Q: The target is the protein TusB from Enterobacterales: MLHLLIHSPFKCDFNALLRMLAGGDDVLLLQDGVLAALVESHSLNCLLEKDISLHVLREDVVARGLSAQISPKAGMVSYTDFVALTVKHPKQMTW

The starting binder is a nanobody, numbered sequentially along its chain: QVQLQESGGGLVQAGGSLRLSCAASGNTSSLYVAGWYRQAPGKEREFVAAILEDGETLYADSVKGRFTISRDNAKNTVYLQMNSLKPEDTAVYYCASGLGIYWGQGTQVTVSS

Modelled complex:
């Protein structure tokens, strides 16, 4: 399954997202959800403990001036990569 | 909230053409990044086409050269021009804002042989 986090992990039910994650899922952070990939943040640590692939949308990181604060442990992706994720996963959930 | 309304579906003979429209409305709505997906009976939803913020377009191999996605930002509307239609294109077509953040209700396209 592809999970889209569009809200800040501080302003949404982030624990519900964590409970729904299964092995082999992809998580894409976009819009304010990019805050979940901040270096050494609690949100990032929680996500990295799951058996999932973690991605962050480059365009939304740059738009917020966060390039230096995003962990290299989250894969930086383009919109072209985003399309590829939607092709890989027929099912999506937005948070 | 964003609401998406698809239109332009219908019954068409193979080799024919249809133009789908997706109009966005709501509190703050944008089709700066938008896509079309389709689902045939008994199959999983599949990607058809996307248009990105800078105007770059992406297509599934099965529709490349036959379908064209375009956008009218003034009307907050995205279009899918479908040419050289085949029976295999028969599906419910869904508009997606932000490549799946919001979905329309779908419009039926039926291509007869």
């Amino acid at each position: 399954m592809l999970h889209l986090l569009i809200h800040s992990p501080f302003k949404c039910d982030f624990n519900a997202l964590l409970r729904m994650l299964a092995g082999g899922d992809d998580v894409l952070l976009l819009q304010d959800g990019v805050l979940a990939a901040l270096v050494e943040s609690h949100s990032l640590n929680c996500l990295l403990e799951k058996d999932i692939s973690l991605h962050v949308l480059r365009e939304d990181v740059v738009a917020r001036g966060l390039s230096a604060q995003i962990s290299p442990k989250a894969g930086m992706v383009s919109y072209t990569d985003f399309v590829a994720l939607t092709v890989k996963h027929p099912k999506q959930m937005t948070w | 909230q964003v609401q998406l309304q698809e239109s332009g579906g219908g019954l068409v003979q193979a080799g024919g053409s249809l133009r789908l429209s997706c109009a966005a409305s709501g509190n703050t709505s944008s089709l700066y990044v938008a896509g079309w997906y389709r689902q045939a009976p008994g199959k999983e939803r599949e990607f058809v086409a996307a248009i990105l913020e800078d105007g770059e377009t992406l297509y599934a191999d099965s529709v490349k050269g036959r379908f064209t996605i375009s956008r009218d930002n003034a009307k907050n509307t995205v279009y899918l021009q479908m040419n050289s239609l085949k029976p295999e294109d028969t599906a419910v077509y869904y508009c997606a804002s932000g490549l799946g953040i919001y979905w329309g209700q779908g419009t039926q396209v039926t291509v007869s042989s």

A: All structures and binding outcomes here are computed estimates, and none has been measured.

Q: Trial 1 makes L52->P and E56->K in the binder's CDR2. L52 rests on target Y79, and E56 grazes target T80. Judge this variant: does binding drop?

A: Yes, it is predicted to drop steeply, and no reliable complex emerges. Proline may distort the loop, but the charge reversal could also be responsible.

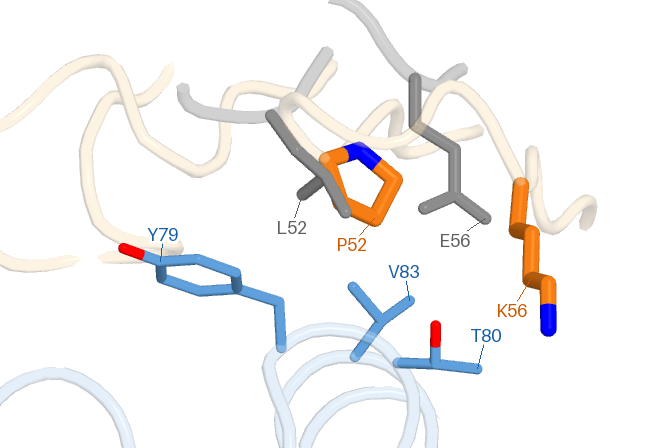
L52->P and E56->K, with old side chains gray, new ones orange, and target Y79, T80 and V83 blue. Here and below, any dashes link polar atoms that lie close in one sampled model; the text counts only contacts that most of the models share.

Q: Binder L58 in CDR2 lies against target V83, and L99 in CDR3 against target F82 and V83. Is L58->E with L99->N harmful or helpful?

A: Very harmful, by prediction, leaving no convincing binding mode. Both substitutions put polar groups against a greasy surface, a likely cost, though their shares cannot be separated.

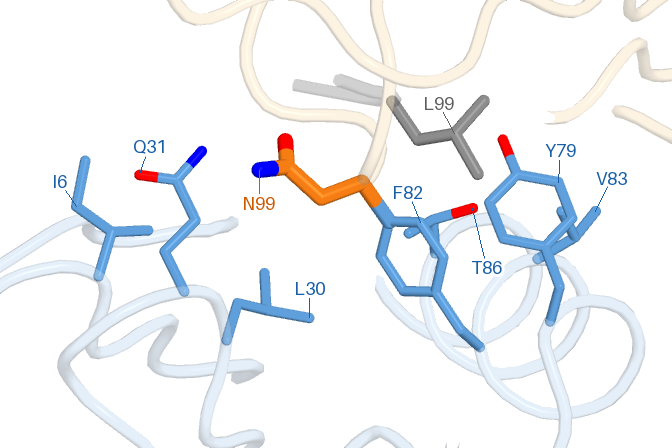
L99->N amid target residues including Y79, F82 and V83.

Q: Quick check on L52->I, at the binder leucine touching target Y79: gain, loss, or wash?

A: A predicted gain, so this becomes the working design. Isoleucine keeps the Y79 contact, and binder L58 now also reaches target T80. The different branching may let CDR2 settle more snugly.

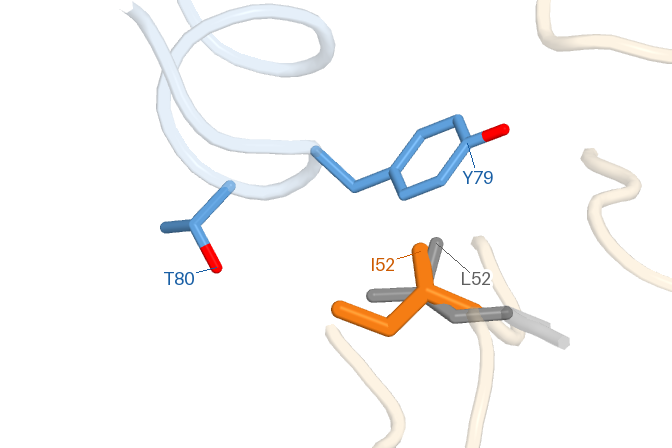
L52->I beside target Y79 and T80.

Q: Assume G98->P is introduced in CDR3, where the glycine just brushes target F82. Is binding predicted to drop?

A: Yes, it is. The proline skims target Q31 instead, and binder E53 loses its contact with target Y79. A stiffer backbone may shift how the binder sits.

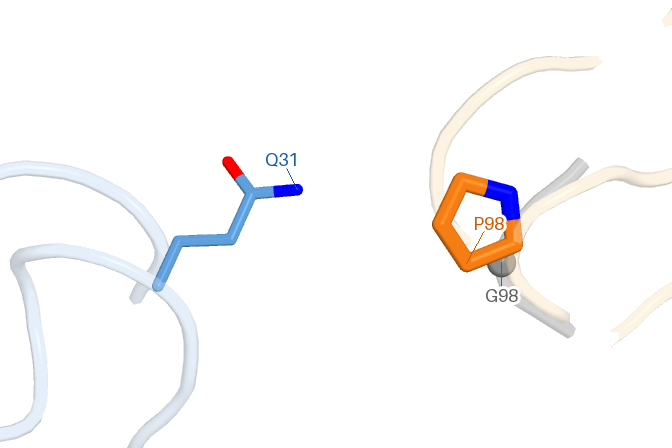
G98->P with target Q31.

Q: Now G98->P is paired with L99->I, changing both the glycine near target F82 and the leucine on target F82 and V83. True or false: the binder no longer binds as well as the working design.

A: True, predicted binding is far weaker, with no dependable placement on the target. The pair fares worse than proline alone, perhaps because adjacent proline and isoleucine restrict the loop too much.

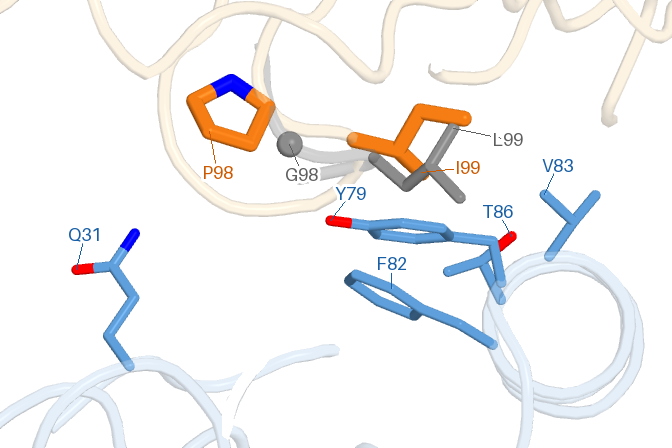
G98->P and L99->I near target Q31, Y79, F82 and V83.

Q: Binder V33 in CDR1 sits on target Y79, while A50 in CDR2 lightly touches target V83. If the working design acquires V33->A and A50->K, which direction would binding move?

A: Sharply downward, the prediction says, and the bound arrangement becomes uncertain. Alanine may leave Y79 less covered, and lysine may force a long, charged chain into a tight spot. Either could explain it.

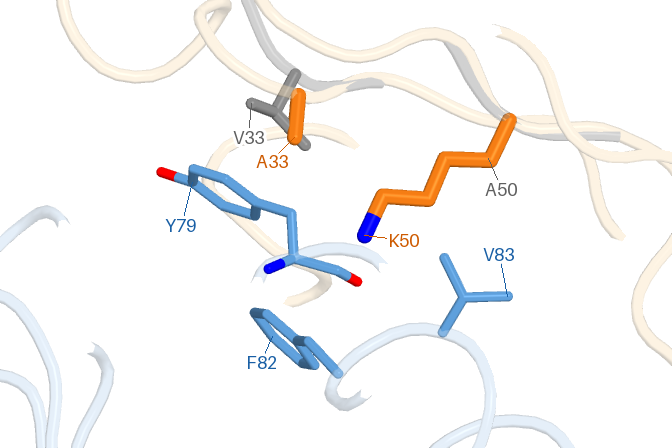
V33->A and A50->K laid onto the earlier design's pose, with target Y79, F82 and V83.

Q: Judge L99->T alone, replacing the leucine that meets target F82 and V83: does binding drop?

A: Yes, computed binding falls a long way, and no credible complex remains. Threonine is smaller and more polar, which suggests that this patch of target helix needs a substantial hydrophobic partner.

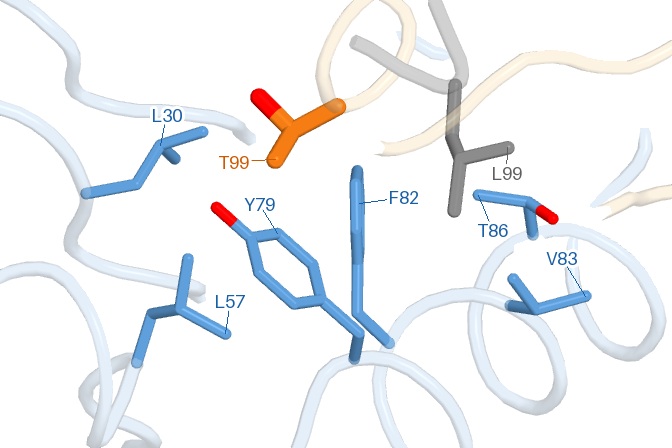
L99->T among target residues including Y79, F82, V83 and T86.

Q: G100 in CDR3 makes only glancing contact with target L4, Q92 and T94. Is G100->A harmful or helpful to the complex?

A: Helpful, by a large predicted margin, and it joins I52 in the working design. Alanine nestles against target F82, its backbone hydrogen-bonds to target Q92, and binder L99 gains contact with target Y79. The methyl group probably fills a small gap while steadying the loop.

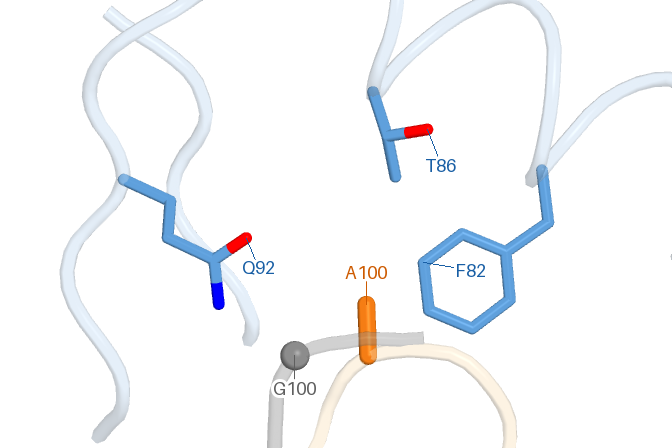
G100->A with target F82, T86 and Q92.

Q: Binder V33 contacts target Y79, and binder L58 spans target T80 and V83. V33->Y with L58->Y: gain, loss, or wash?

A: A heavy predicted loss, without a trustworthy bound structure. The rings may be too bulky for these sites, but this trial cannot single out either.

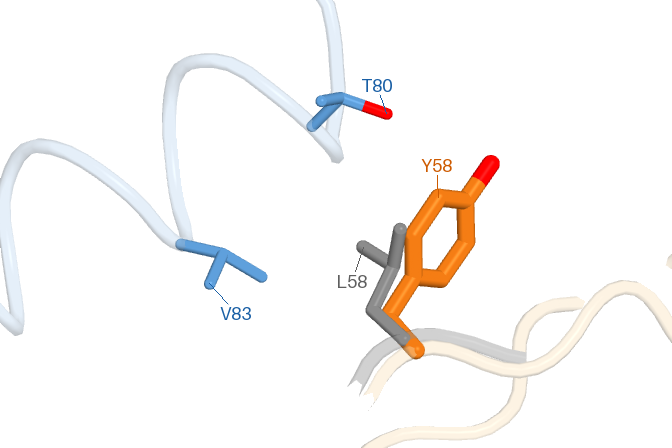
L58->Y laid onto the earlier design's pose, with target T80 and V83.

Q: E53 in CDR2 leans on target Y79, close to the like charge of target E59. Assume E53->H is introduced. Is binding predicted to drop?

A: Yes, it is predicted to drop. Histidine still meets Y79, and binder R45 gains a hydrogen bond to the backbone of target P90. However, binder L58 leaves target T80, and binder A100 loses its bond to target Q92. Those losses may outweigh any relief from charge repulsion.

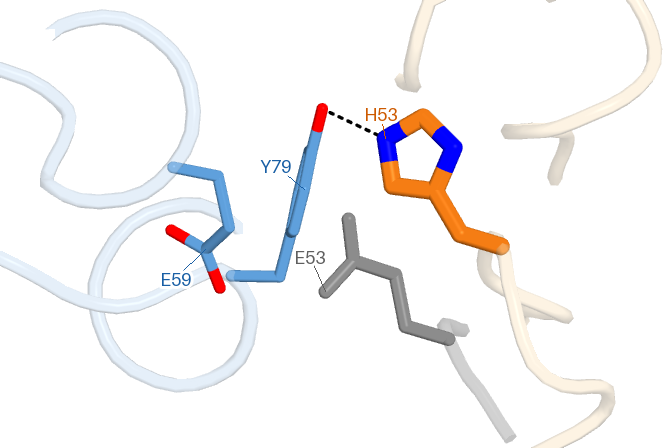
E53->H beside target E59 and Y79.

Q: L31 in CDR1 has no consistent contact with the target. True or false: with L31->F, the binder binds less well than the working design.

A: True, much less well in the prediction. Phenylalanine finds no lasting contact either, yet binder E53 parts from target Y79 and E59, and binder L58 from target T80. The effect looks indirect, perhaps through loop packing.

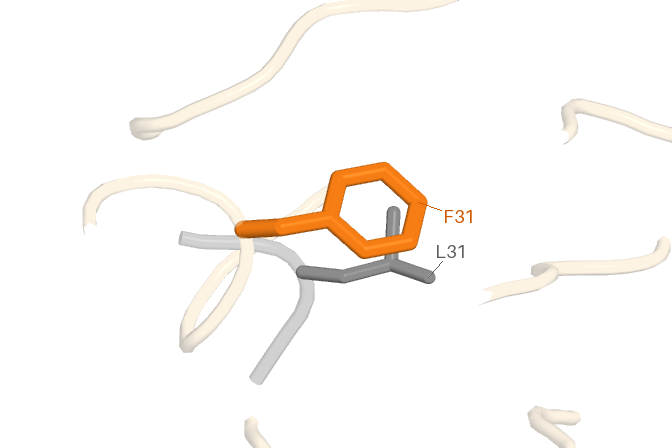
L31->F, with no target residue close enough to be drawn.

Q: Suppose the working design acquires I52->W, where isoleucine presses on target Y79. Which way would binding move?

A: Downward, and the expected fall is large. The binder no longer has a well-defined position, probably because tryptophan is too big for the space beside Y79.

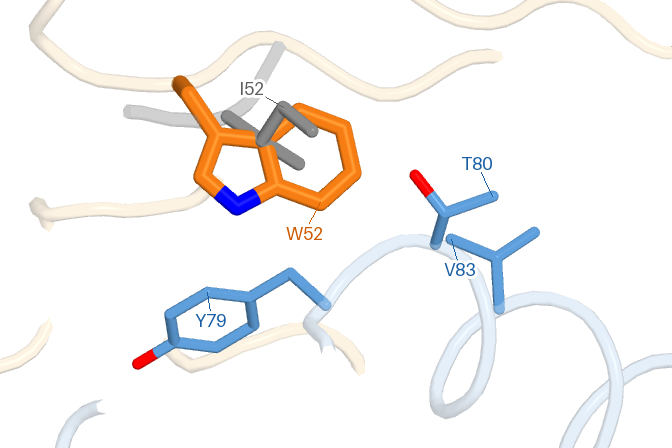
I52->W laid onto the earlier design's pose, with target Y79, T80 and V83.

Q: Judge V33->E, which replaces the valine resting on target Y79: does binding drop?

A: Yes, modelled binding drops sharply. Glutamate still lies against Y79, but binder L99 loses its hold on that ring. A charge seems poorly suited to this hydrophobic cluster.

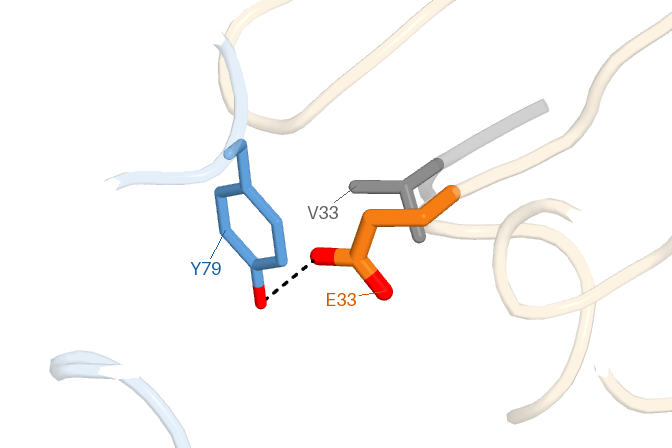
V33->E next to target Y79.

Q: Binder A50 grazes target V83, and binder E53 touches target Y79 near target E59. Is A50->V with E53->K harmful or helpful?

A: Predicted to be very harmful, with no clear way of docking. Lysine could in principle attract E59, but that does not rescue the pair. Crowding by valine or the loss of the glutamate may be responsible.

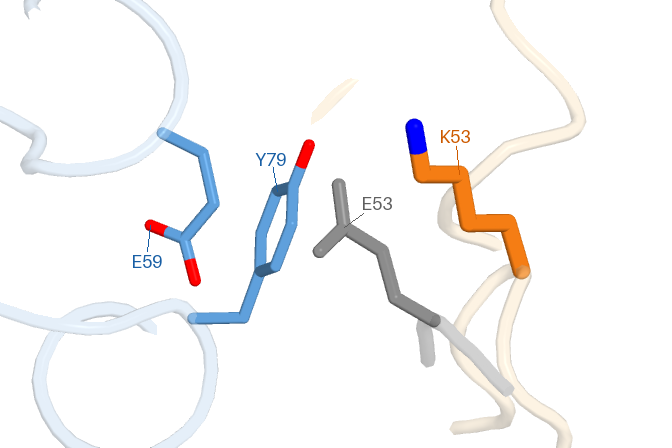
E53->K with target E59 and Y79.

Q: Binder I52 contacts target Y79, and binder L99 covers target Y79, F82 and V83. Quick check on I52->L with L99->I: gain, loss, or wash?

A: A predicted gain, and both enter the working design. The restored L52 only brushes target Y79 and T80, I99 keeps the leucine's partners, and binder I101 gains target F82. Since isoleucine was preferred at 52 earlier, the benefit may come from I99, although nothing isolates it. Its poor showing in trial 5 may reflect the neighbouring proline.

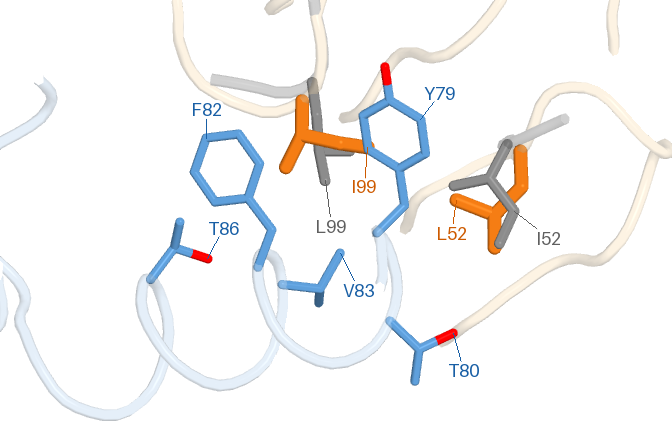
I52->L and L99->I with target Y79, T80, F82 and V83.

Q: Assume L58->Y and I99->L are introduced. L58 lies on target T80 and V83, and I99 on target Y79, F82 and V83. Is binding predicted to drop?

A: Yes, and by a lot. Y58 keeps the old contacts and hydrogen-bonds to T80, while binder Y102 bonds to target Q31. But L99 misses Y79, and the hydrogen bonds from binder Y37 to target T86 and binder A100 to target Q92 disappear. The new bonds seem to come at the expense of the overall fit, and either substitution could contribute.

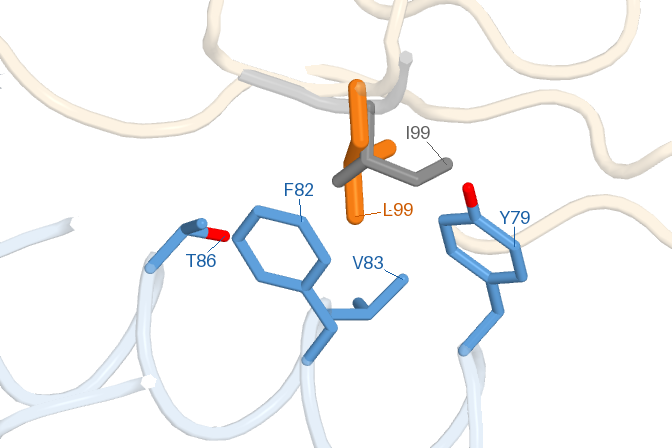
I99->L with target Y79, F82, V83 and T86.

Q: Which design is best overall?

A: The one from trial 15: QVQLQESGGGLVQAGGSLRLSCAASGNTSSLYVAGWYRQAPGKEREFVAAILEDGETLYADSVKGRFTISRDNAKNTVYLQMNSLKPEDTAVYYCASGIAIYWGQGTQVTVSS

It differs from the start only by L99->I and G100->A. Its predicted binding is far better, and its interface is modelled with confidence.

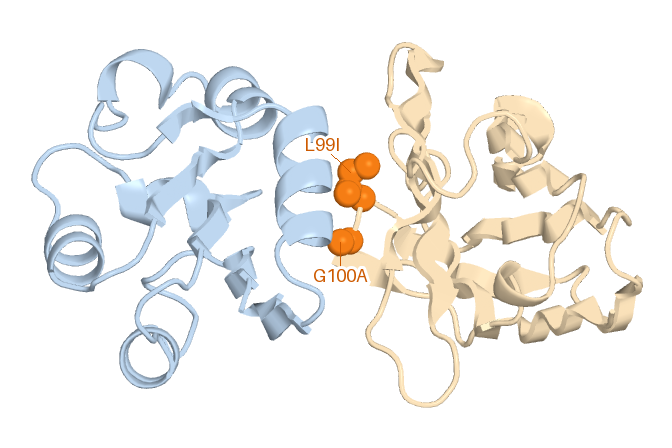
The whole final complex, with the target pale blue, the binder pale orange, and the side chains from L99->I and G100->A as orange spheres.

Q: What does this target want from a binder?

A: The predictions favor close hydrophobic coverage of the target helix bearing Y79, F82 and V83. In CDR3, that means isoleucine or leucine at 99, alanine at 100 with its backbone bond to target Q92, and I101 against target I6, L30 and F82. Medium-sized aliphatic side chains suit binder positions 33, 52 and 58.

The framework also contributes, though no trial varies these residues. Binder Y37 hydrogen-bonds to target T86, binder F47 covers target V83 and V87, binder E44 rests on target P90, and binder R45 bonds to target Q92 and the backbone of target H89 and P90.

The predictions disfavor glutamate at binder position 33, small polar residues at 99, tryptophan at 52, phenylalanine at 31 and proline at 98. They prefer keeping binder E53 despite the nearby like charge. Enlarging 50 or putting tyrosine at 58 also looks risky, although that evidence comes only from paired substitutions.